Minibinder design against the chaperone NapD

The target is the chaperone NapD from Niveibacterium; the chain used here may be one domain of the full protein. NapD proteins are known for binding the signal peptide of the periplasmic nitrate reductase NapA.

Target sequence: MRIVGLVLRAKPMHLDAVCASLAALPGVELHVRDDSEGKLVVTVEDLPGHGTTETLTQVQLVPHLVCTTLAYEYADDATSDNPPDLSRASATPA

The site is mostly β-strand. Its greasy part includes I3, V4, V7, V32, V41 and A71, with the aromatic side chains of Y72 and Y74 beside them in sequence. Around these sit charged and polar residues: the acids E29, D34, E45 and D76, the base K39, and H31 and T43. A binder therefore meets both a hydrophobic surface and several negative charges.

The binder is a 65-residue minibinder made of three helices.

Starting binder sequence: SGPLRAKFIAILKELLAADSKKEYKEIKRKFEELKEEAEKSDEPDAEKLAKIIQIFINYTERLLN

This is the structural model for those sequences.
């Protein structure tokens, strides 16, 4: 099982659309939405037929994202998962 | 879901608001305590939540560097 944590940024006016796009992606869970700073905390989880690498690519294609920050990755079983290729960045303050 | 998830969400909000190493150290401590609570819980989602909490422990530790 692999789980990837992400911190996403978008302009506050676009957060509804971003959240709707994320909700359409299998294995993506929204944990926190901060409208004042345009921040989202999500996890991407391995599902049958929907690997984390494929789903992370789809997250990066969501319109209106300003940036995607990889928080960290959990993997307890190295089946066919690859580390994500996302740029590293620190968390932004609220 | 339930009280464990509510605590996790609250600590995540603190993380997003923090901007100092002192704050990150305290947030890491809070996540570590919550992870232990989740590991002792019998709730069906608690095991997965503990793994997700570890993700943000590691992330917070990187912010401390």
């Amino acid at each position: 099982m692999r789980i990837v944590g992400l911190v996403l940024r978008a302009k506050p006016m676009h957060l509804d659309a971003v959240c709707a796009s994320l909700a359409a992606l299998p294995g993506v869970e929204l944990h926190v939405r901060d409208d004042s700073e345009g921040k989202l905390v999500v996890t991407v989880e391995d599902l049958p037929g929907h690997g984390t690498t494929e789903t992370l690519t789809q997250v990066q294609l969501v319109p209106h994202l300003v940036c995607t920050t990889l928080a960290y990755e959990y993997a307890d079983d190295a089946t066919s998962d690859n580390p994500p290729d996302l740029s590293r960045a620190s968390a932004t303050p609220a | 879901s339930g009280p464990l998830r509510a605590k996790f969400i609250a600590i995540l909000k603190e993380l997003l608001a923090a901007d100092s190493k002192k704050e990150y150290k305290e947030i890491k401590r809070k996540f570590e305590e919550l992870k232990e609570e989740a590991e002792k819980s019998d709730e069906p989602d608690a095991e997965k939540l503990a793994k997700i909490i570890q993700i943000f422990i590691n992330y917070t530790e990187r912010l401390l560097n």

In the starting model, helix 1 and helix 3 hold the target. On helix 1, binder residues F8, L12, K13 and L16 lie against H31, V32, K39 and V41 of the target, while R5 pairs with E29. On helix 3, binder residues I52, I55, F56 and Y59 cover I3, V7, V41, T43, A71, Y72 and Y74, and K48 and K51 form salt bridges with E45 and D76.

Structures and outcomes here are computed, not measured: each effect on binding is inferred from how a structure prediction model rated the interface. Whether any of these designs binds in reality is unknown. Each candidate is compared with the baseline, meaning the best design so far, and replaces it only if it is predicted to be better.

1. The first candidate carries the swap K51->R on helix 3 of the binder. Its predicted affinity is lower, so the starting design remains the baseline. K51 rests against M1 and Y74 of the target and forms a salt bridge with D76. R51 keeps the salt bridge and the contact with Y74 but loses M1. Both side chains are positively charged, so charge alone cannot account for the drop; the bulkier arginine head group probably fits less well beside M1.

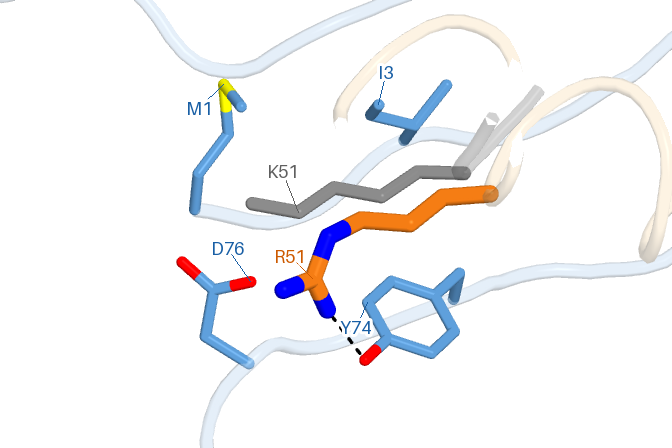
K51->R in close-up, with the old side chain in gray, the new one in orange and target residues M1, I3, Y74 and D76 in blue. Only one of the repeated predictions is pictured each time, with dashes for its possible hydrogen bonds; the discussion ignores those that don't recur across predictions.

2. The next candidate has L16->R, on helix 1 of the binder. It comes out far behind in the prediction, and the baseline is unchanged. L16 is a hydrophobic residue set against V32, V41 and K39 of the target. With arginine there, the model no longer settles on a clear placement for the binder, so there are no new contacts to interpret. A likely reason is that the swap puts a positive charge where the target offers two valines and a lysine, which is itself positive.

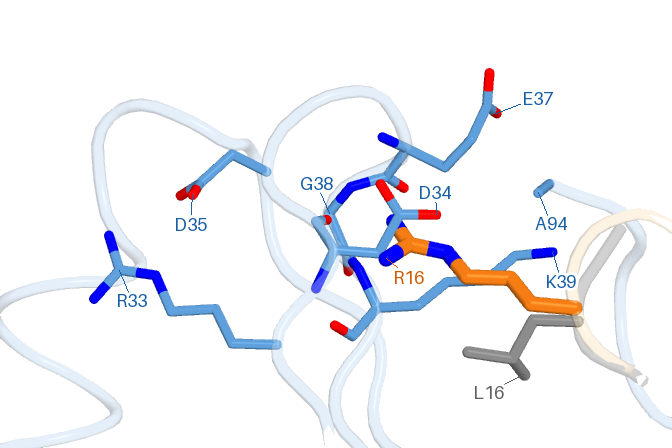
L16->R, with the variant laid onto the earlier design's pose, near target residues R33, D34, D35, E37, G38, K39 and A94.

3. This candidate tests R5->M, near the start of helix 1. The swap is predicted to weaken binding, and the starting design stays in place. R5 forms a salt bridge with the target's E29 and a hydrogen bond to H31. M5 has no charge to offer E29 and makes only a passing contact with H31. Elsewhere, the binder's K48 gains a contact with I3, which evidently does not make up the difference. The loss of the charge pair with E29 is the probable cause.

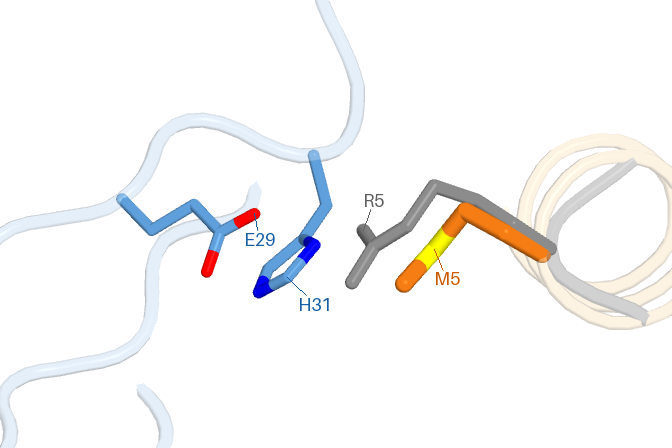
R5->M in close-up, with target residues E29 and H31.

4. Here the swap is K48->N, at the beginning of helix 3. Predicted affinity is far lower than the baseline's, and nothing is carried forward. K48 forms a salt bridge with E45 of the target. Asparagine is shorter and uncharged, so it cannot replace that pairing, and the model gives no dependable placement for the variant. Losing the positive charge opposite E45 plausibly contributes, though without a clear pose the contacts cannot show how.

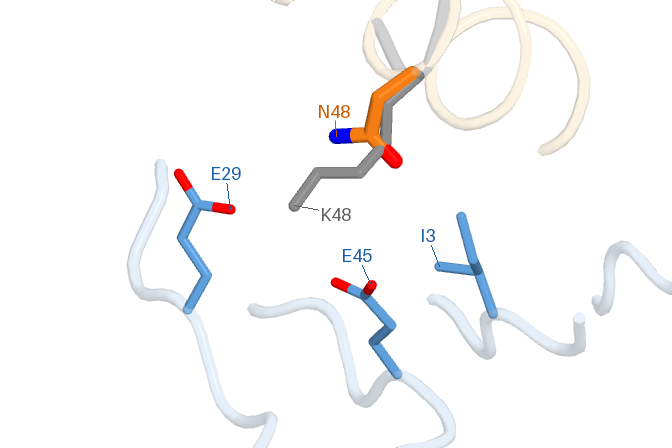
K48->N, with the variant laid onto the earlier design's pose, near target residues I3, E29 and E45.

5. The fifth candidate bears I55->M, midway along helix 3. In the prediction it falls far behind, leaving the baseline as it was. I55 sits against I3, Y72 and Y74 of the target, a wholly hydrophobic and aromatic patch. Methionine is hydrophobic too, yet the model finds no reliable arrangement for the variant. The contacts do not explain so large a loss from so mild a change; all that can be said is that similar greasiness is not enough here.

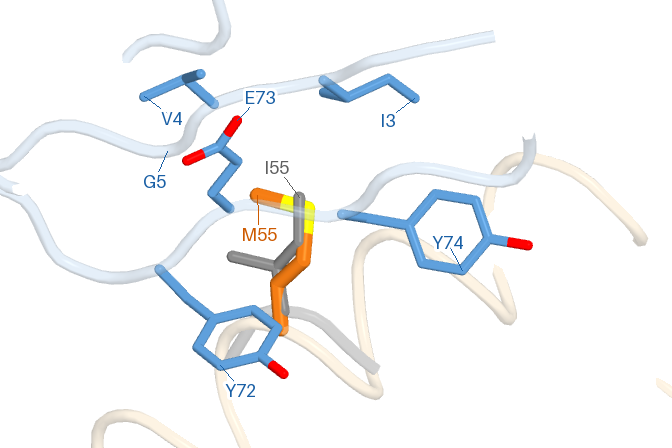
I55->M in close-up, with target residues I3, V4, G5, Y72, E73 and Y74.

6. Next comes I52->K, also on helix 3 of the binder. This swap is predicted to strengthen binding, and the design carrying it becomes the new baseline. I52 lies against I3 and T43. K52 keeps the contact with I3, gives up the one with T43, and forms salt bridges with two target acids, E29 and E45. The binder's L12 also gains a contact with H31, and K48 now lies against E45 as well as pairing with it. The gain probably comes from placing a positive charge within reach of two negative ones, while the lysine's long carbon chain still covers I3.

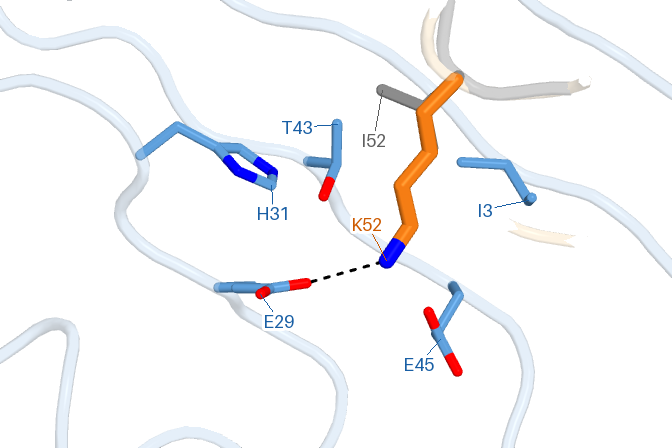
I52->K in close-up, with target residues I3, E29, H31, T43 and E45.

7. The following candidate adds L12->Q, on helix 1, to the K52 baseline. Predicted affinity is far lower, and the swap is dropped. L12 touches H31, V32 and V41 of the target. Q12 holds on to H31 and V32, even adding a hydrogen bond to H31, but loses V41. Binder residue R5 gains a hydrogen bond to the backbone of L30, while F56 loses its contact with A71 and Y59 its contact with V7. The new hydrogen bonds do not compensate, probably because a polar side chain is a poor match for the valines.

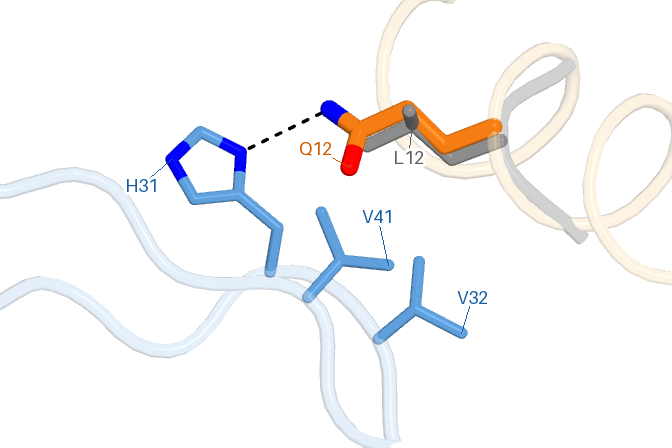
L12->Q in close-up, with target residues H31, V32 and V41.

8. Now the swap is I9->Q, again on helix 1 and again built on the K52 baseline. The candidate comes out ahead in the prediction and takes over as the baseline. I9 only brushes H31 and V32, so its greasy side chain does little at the interface. Q9 settles against H31 instead. A polar side chain probably suits the polar histidine better than isoleucine does, and little hydrophobic contact is given up in exchange.

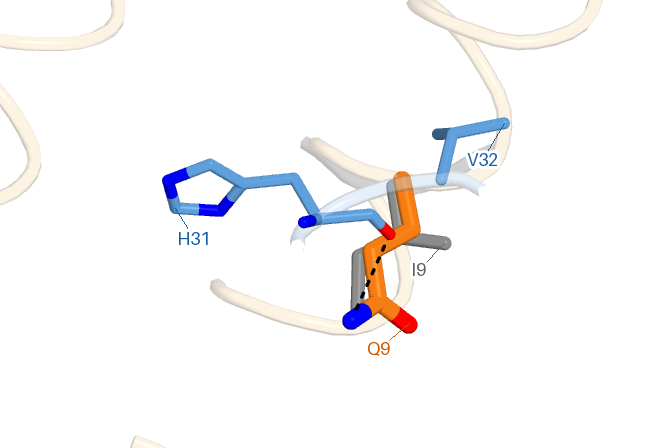
I9->Q in close-up, with target residues H31 and V32.

9. With K52 and Q9 in place, this candidate introduces Q54->F on helix 3. Predicted affinity is higher, and F54 joins the baseline. Q54 has no lasting contact with the target. F54 lies against Y72 and Y74, and the binder's K48 picks up a contact with M1. The benefit most likely reflects an aromatic side chain meeting two aromatic neighbors at a position that previously contributed nothing directly.

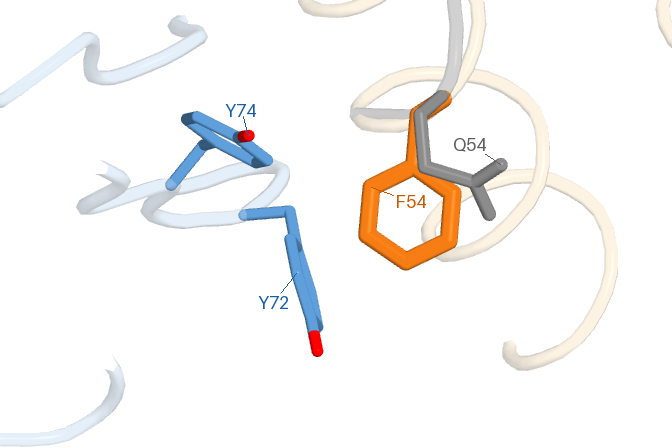
Q54->F in close-up, with target residues Y72 and Y74.

10. Position 48 is changed again, this time by K48->W. The candidate is predicted to bind less well than the baseline, which keeps its lysine. In that baseline, K48 touches M1 and E45 and forms a salt bridge with E45. W48 contacts M1, I3 and E45 and makes a hydrogen bond to E45, but it cannot form the salt bridge. The binder's K51 also loses its salt bridge with D76. More contact surface does not offset the loss of charge pairing, which is the likeliest reason for the decline.

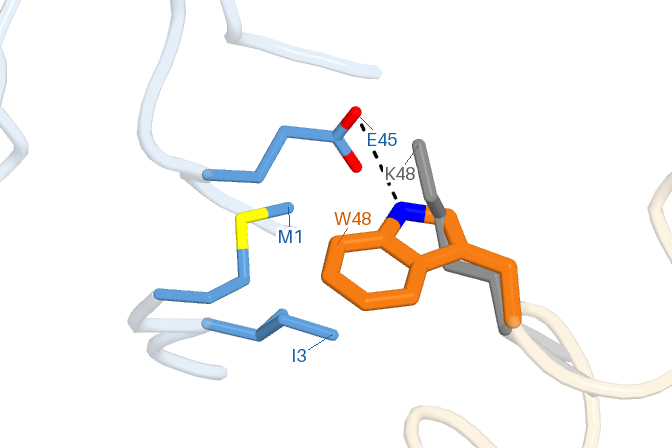
K48->W in close-up, with target residues M1, I3 and E45.

11. The next swap, Y24->L, falls on helix 2. It leaves predicted affinity about where it was, and the baseline stands. Neither Y24 nor L24 has a steady contact with the target. The change trades an aromatic side chain for a smaller aliphatic one, but away from the interface that has no visible consequence for binding.

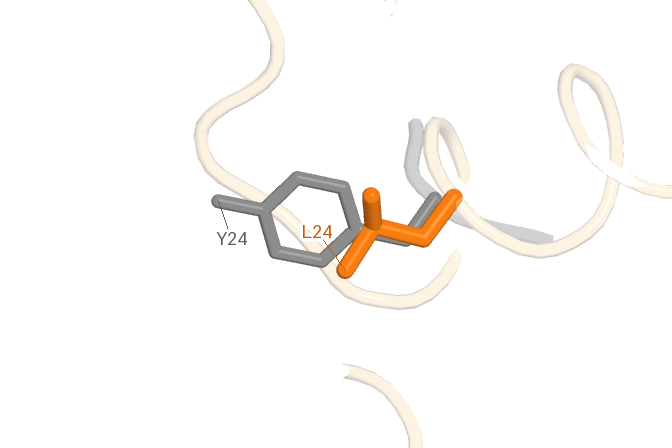
Y24->L in close-up, with no target residue near enough to be drawn.

12. This candidate has E26->R, also on helix 2. In the prediction it is level with the baseline, so the glutamate is kept. The swap reverses the charge, from negative to positive, yet neither side chain makes a steady contact with the target. The acids on the target are probably too far away for the new charge to matter.

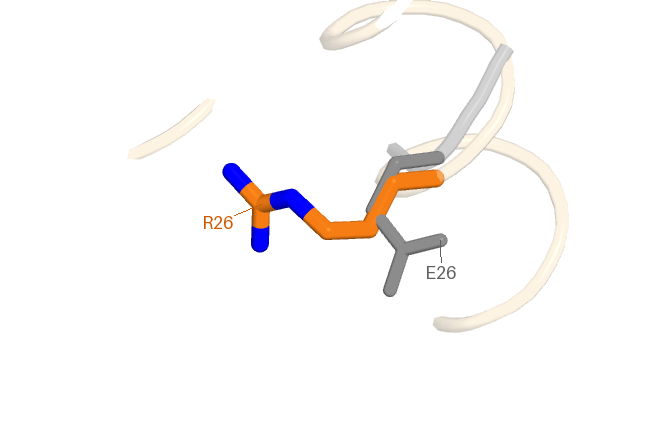
E26->R in close-up, with no target residue near enough to be drawn.

13. A second charge reversal on helix 2, E36->R, is the swap here. Predicted affinity is essentially unchanged, and the baseline stays. As at position 26, both the old and the new residue lack steady contact with the target, which fits the absence of a clear effect.

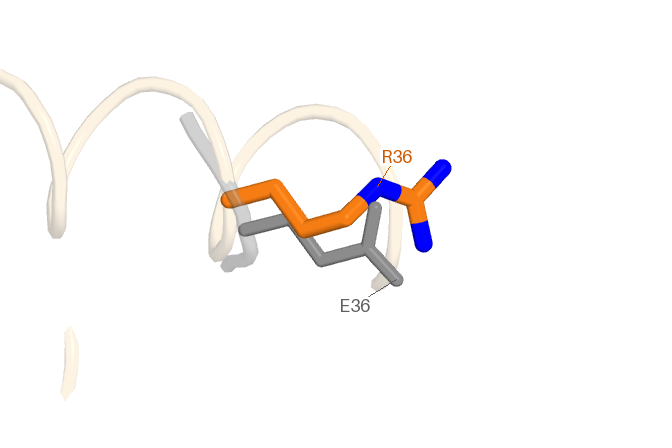
E36->R in close-up, with no target residue near enough to be drawn.

14. Back on helix 1, the candidate carries K13->R. It is predicted to perform about as well as the baseline, which is retained. K13 lies against V32 of the target, and R13 does the same. Both residues are long and positively charged, so the swap probably preserves what matters at this position.

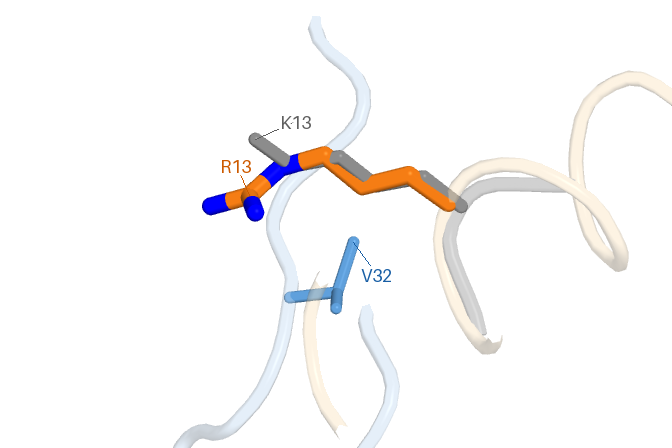
K13->R in close-up, with target residue V32.

15. P3->Y places an aromatic residue near the front end of the binder. The prediction shows no meaningful difference, and the baseline is not replaced. P3 has no steady contact with the target, and Y3 does not gain one. A larger side chain seems to add nothing when it finds no partner.

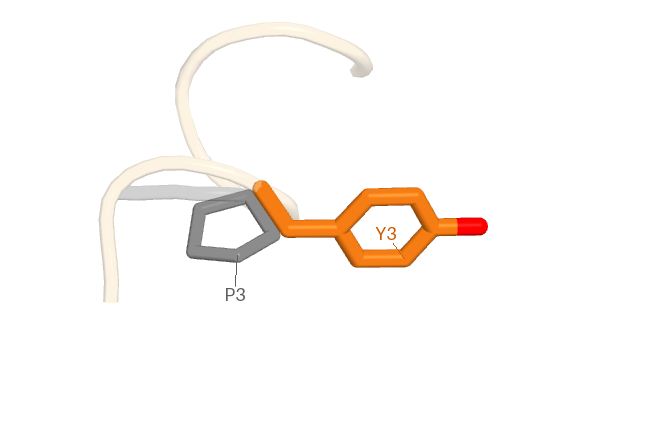
P3->Y in close-up, with no target residue near enough to be drawn.

16. The swap K7->M, on helix 1, removes a positive charge. Predicted affinity stays about the same, and the baseline holds. Neither K7 nor M7 has a steady contact with the target. That sets it apart from R5, two residues earlier, whose charge has a partner in E29.

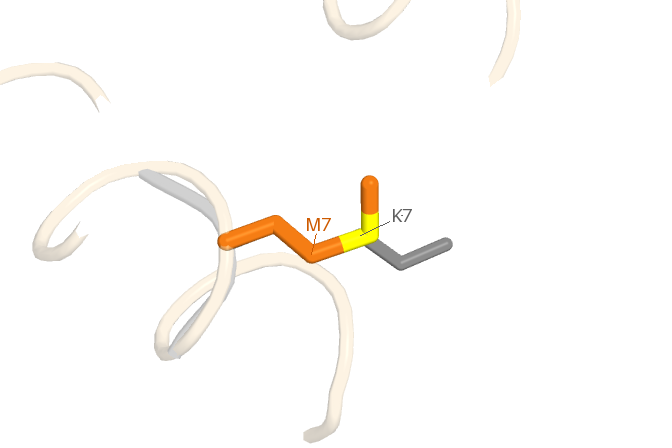
K7->M in close-up, with no target residue near enough to be drawn.

The overall best is the design carrying I9->Q/I52->K/Q54->F, and its predicted affinity is far higher than that of the starting design. In its final model, which is a confident one, Q9 makes a hydrogen bond to the backbone of H31, K52 pairs with E29 and E45 while covering I3 and T43, and F54 lies against Y72 and Y74. R62, near the end of helix 3, makes hydrogen bonds to the backbone of L70 and A71.

Final binder sequence: SGPLRAKFQAILKELLAADSKKEYKEIKRKFEELKEEAEKSDEPDAEKLAKKIFIFINYTERLLN

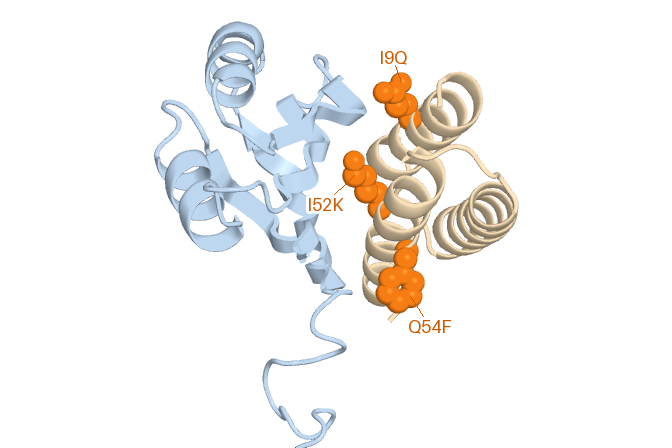
The whole final complex, with the target in pale blue, the binder in pale orange and the side chains that differ from the start shown as orange spheres.

What this target wants from a binder

The predictions favor a binder that covers the hydrophobic strands and answers the acids around them. On helix 1, positions 12 and 16 call for leucine against V32 and V41: glutamine at 12 and arginine at 16 both cost a great deal. On helix 3, position 55 favors isoleucine against I3, Y72 and Y74, and even methionine fares far worse there, for reasons the contacts leave open. Position 54 favors phenylalanine over glutamine, beside the same two tyrosines.

Positive charge is favored where an acid is in reach. Arginine at position 5 serves E29 better than methionine does. Lysine at 48 serves E45 better than either asparagine or tryptophan, and lysine at 52 answers both E29 and E45. At 51, opposite D76, lysine is preferred to arginine, so the shape of the side chain seems to count as well as its charge. At 13, beside V32, either of the two will do. Position 9, next to H31, favors polar glutamine over isoleucine.

What to avoid is a polar or charged side chain against the valines, and the loss of a charge that already has a partner, even when the replacement makes more contacts. Swaps at positions 3, 7, 24, 26 and 36, which have no steady contact with the target, make little predicted difference, so changes are better spent where a side chain can reach the target.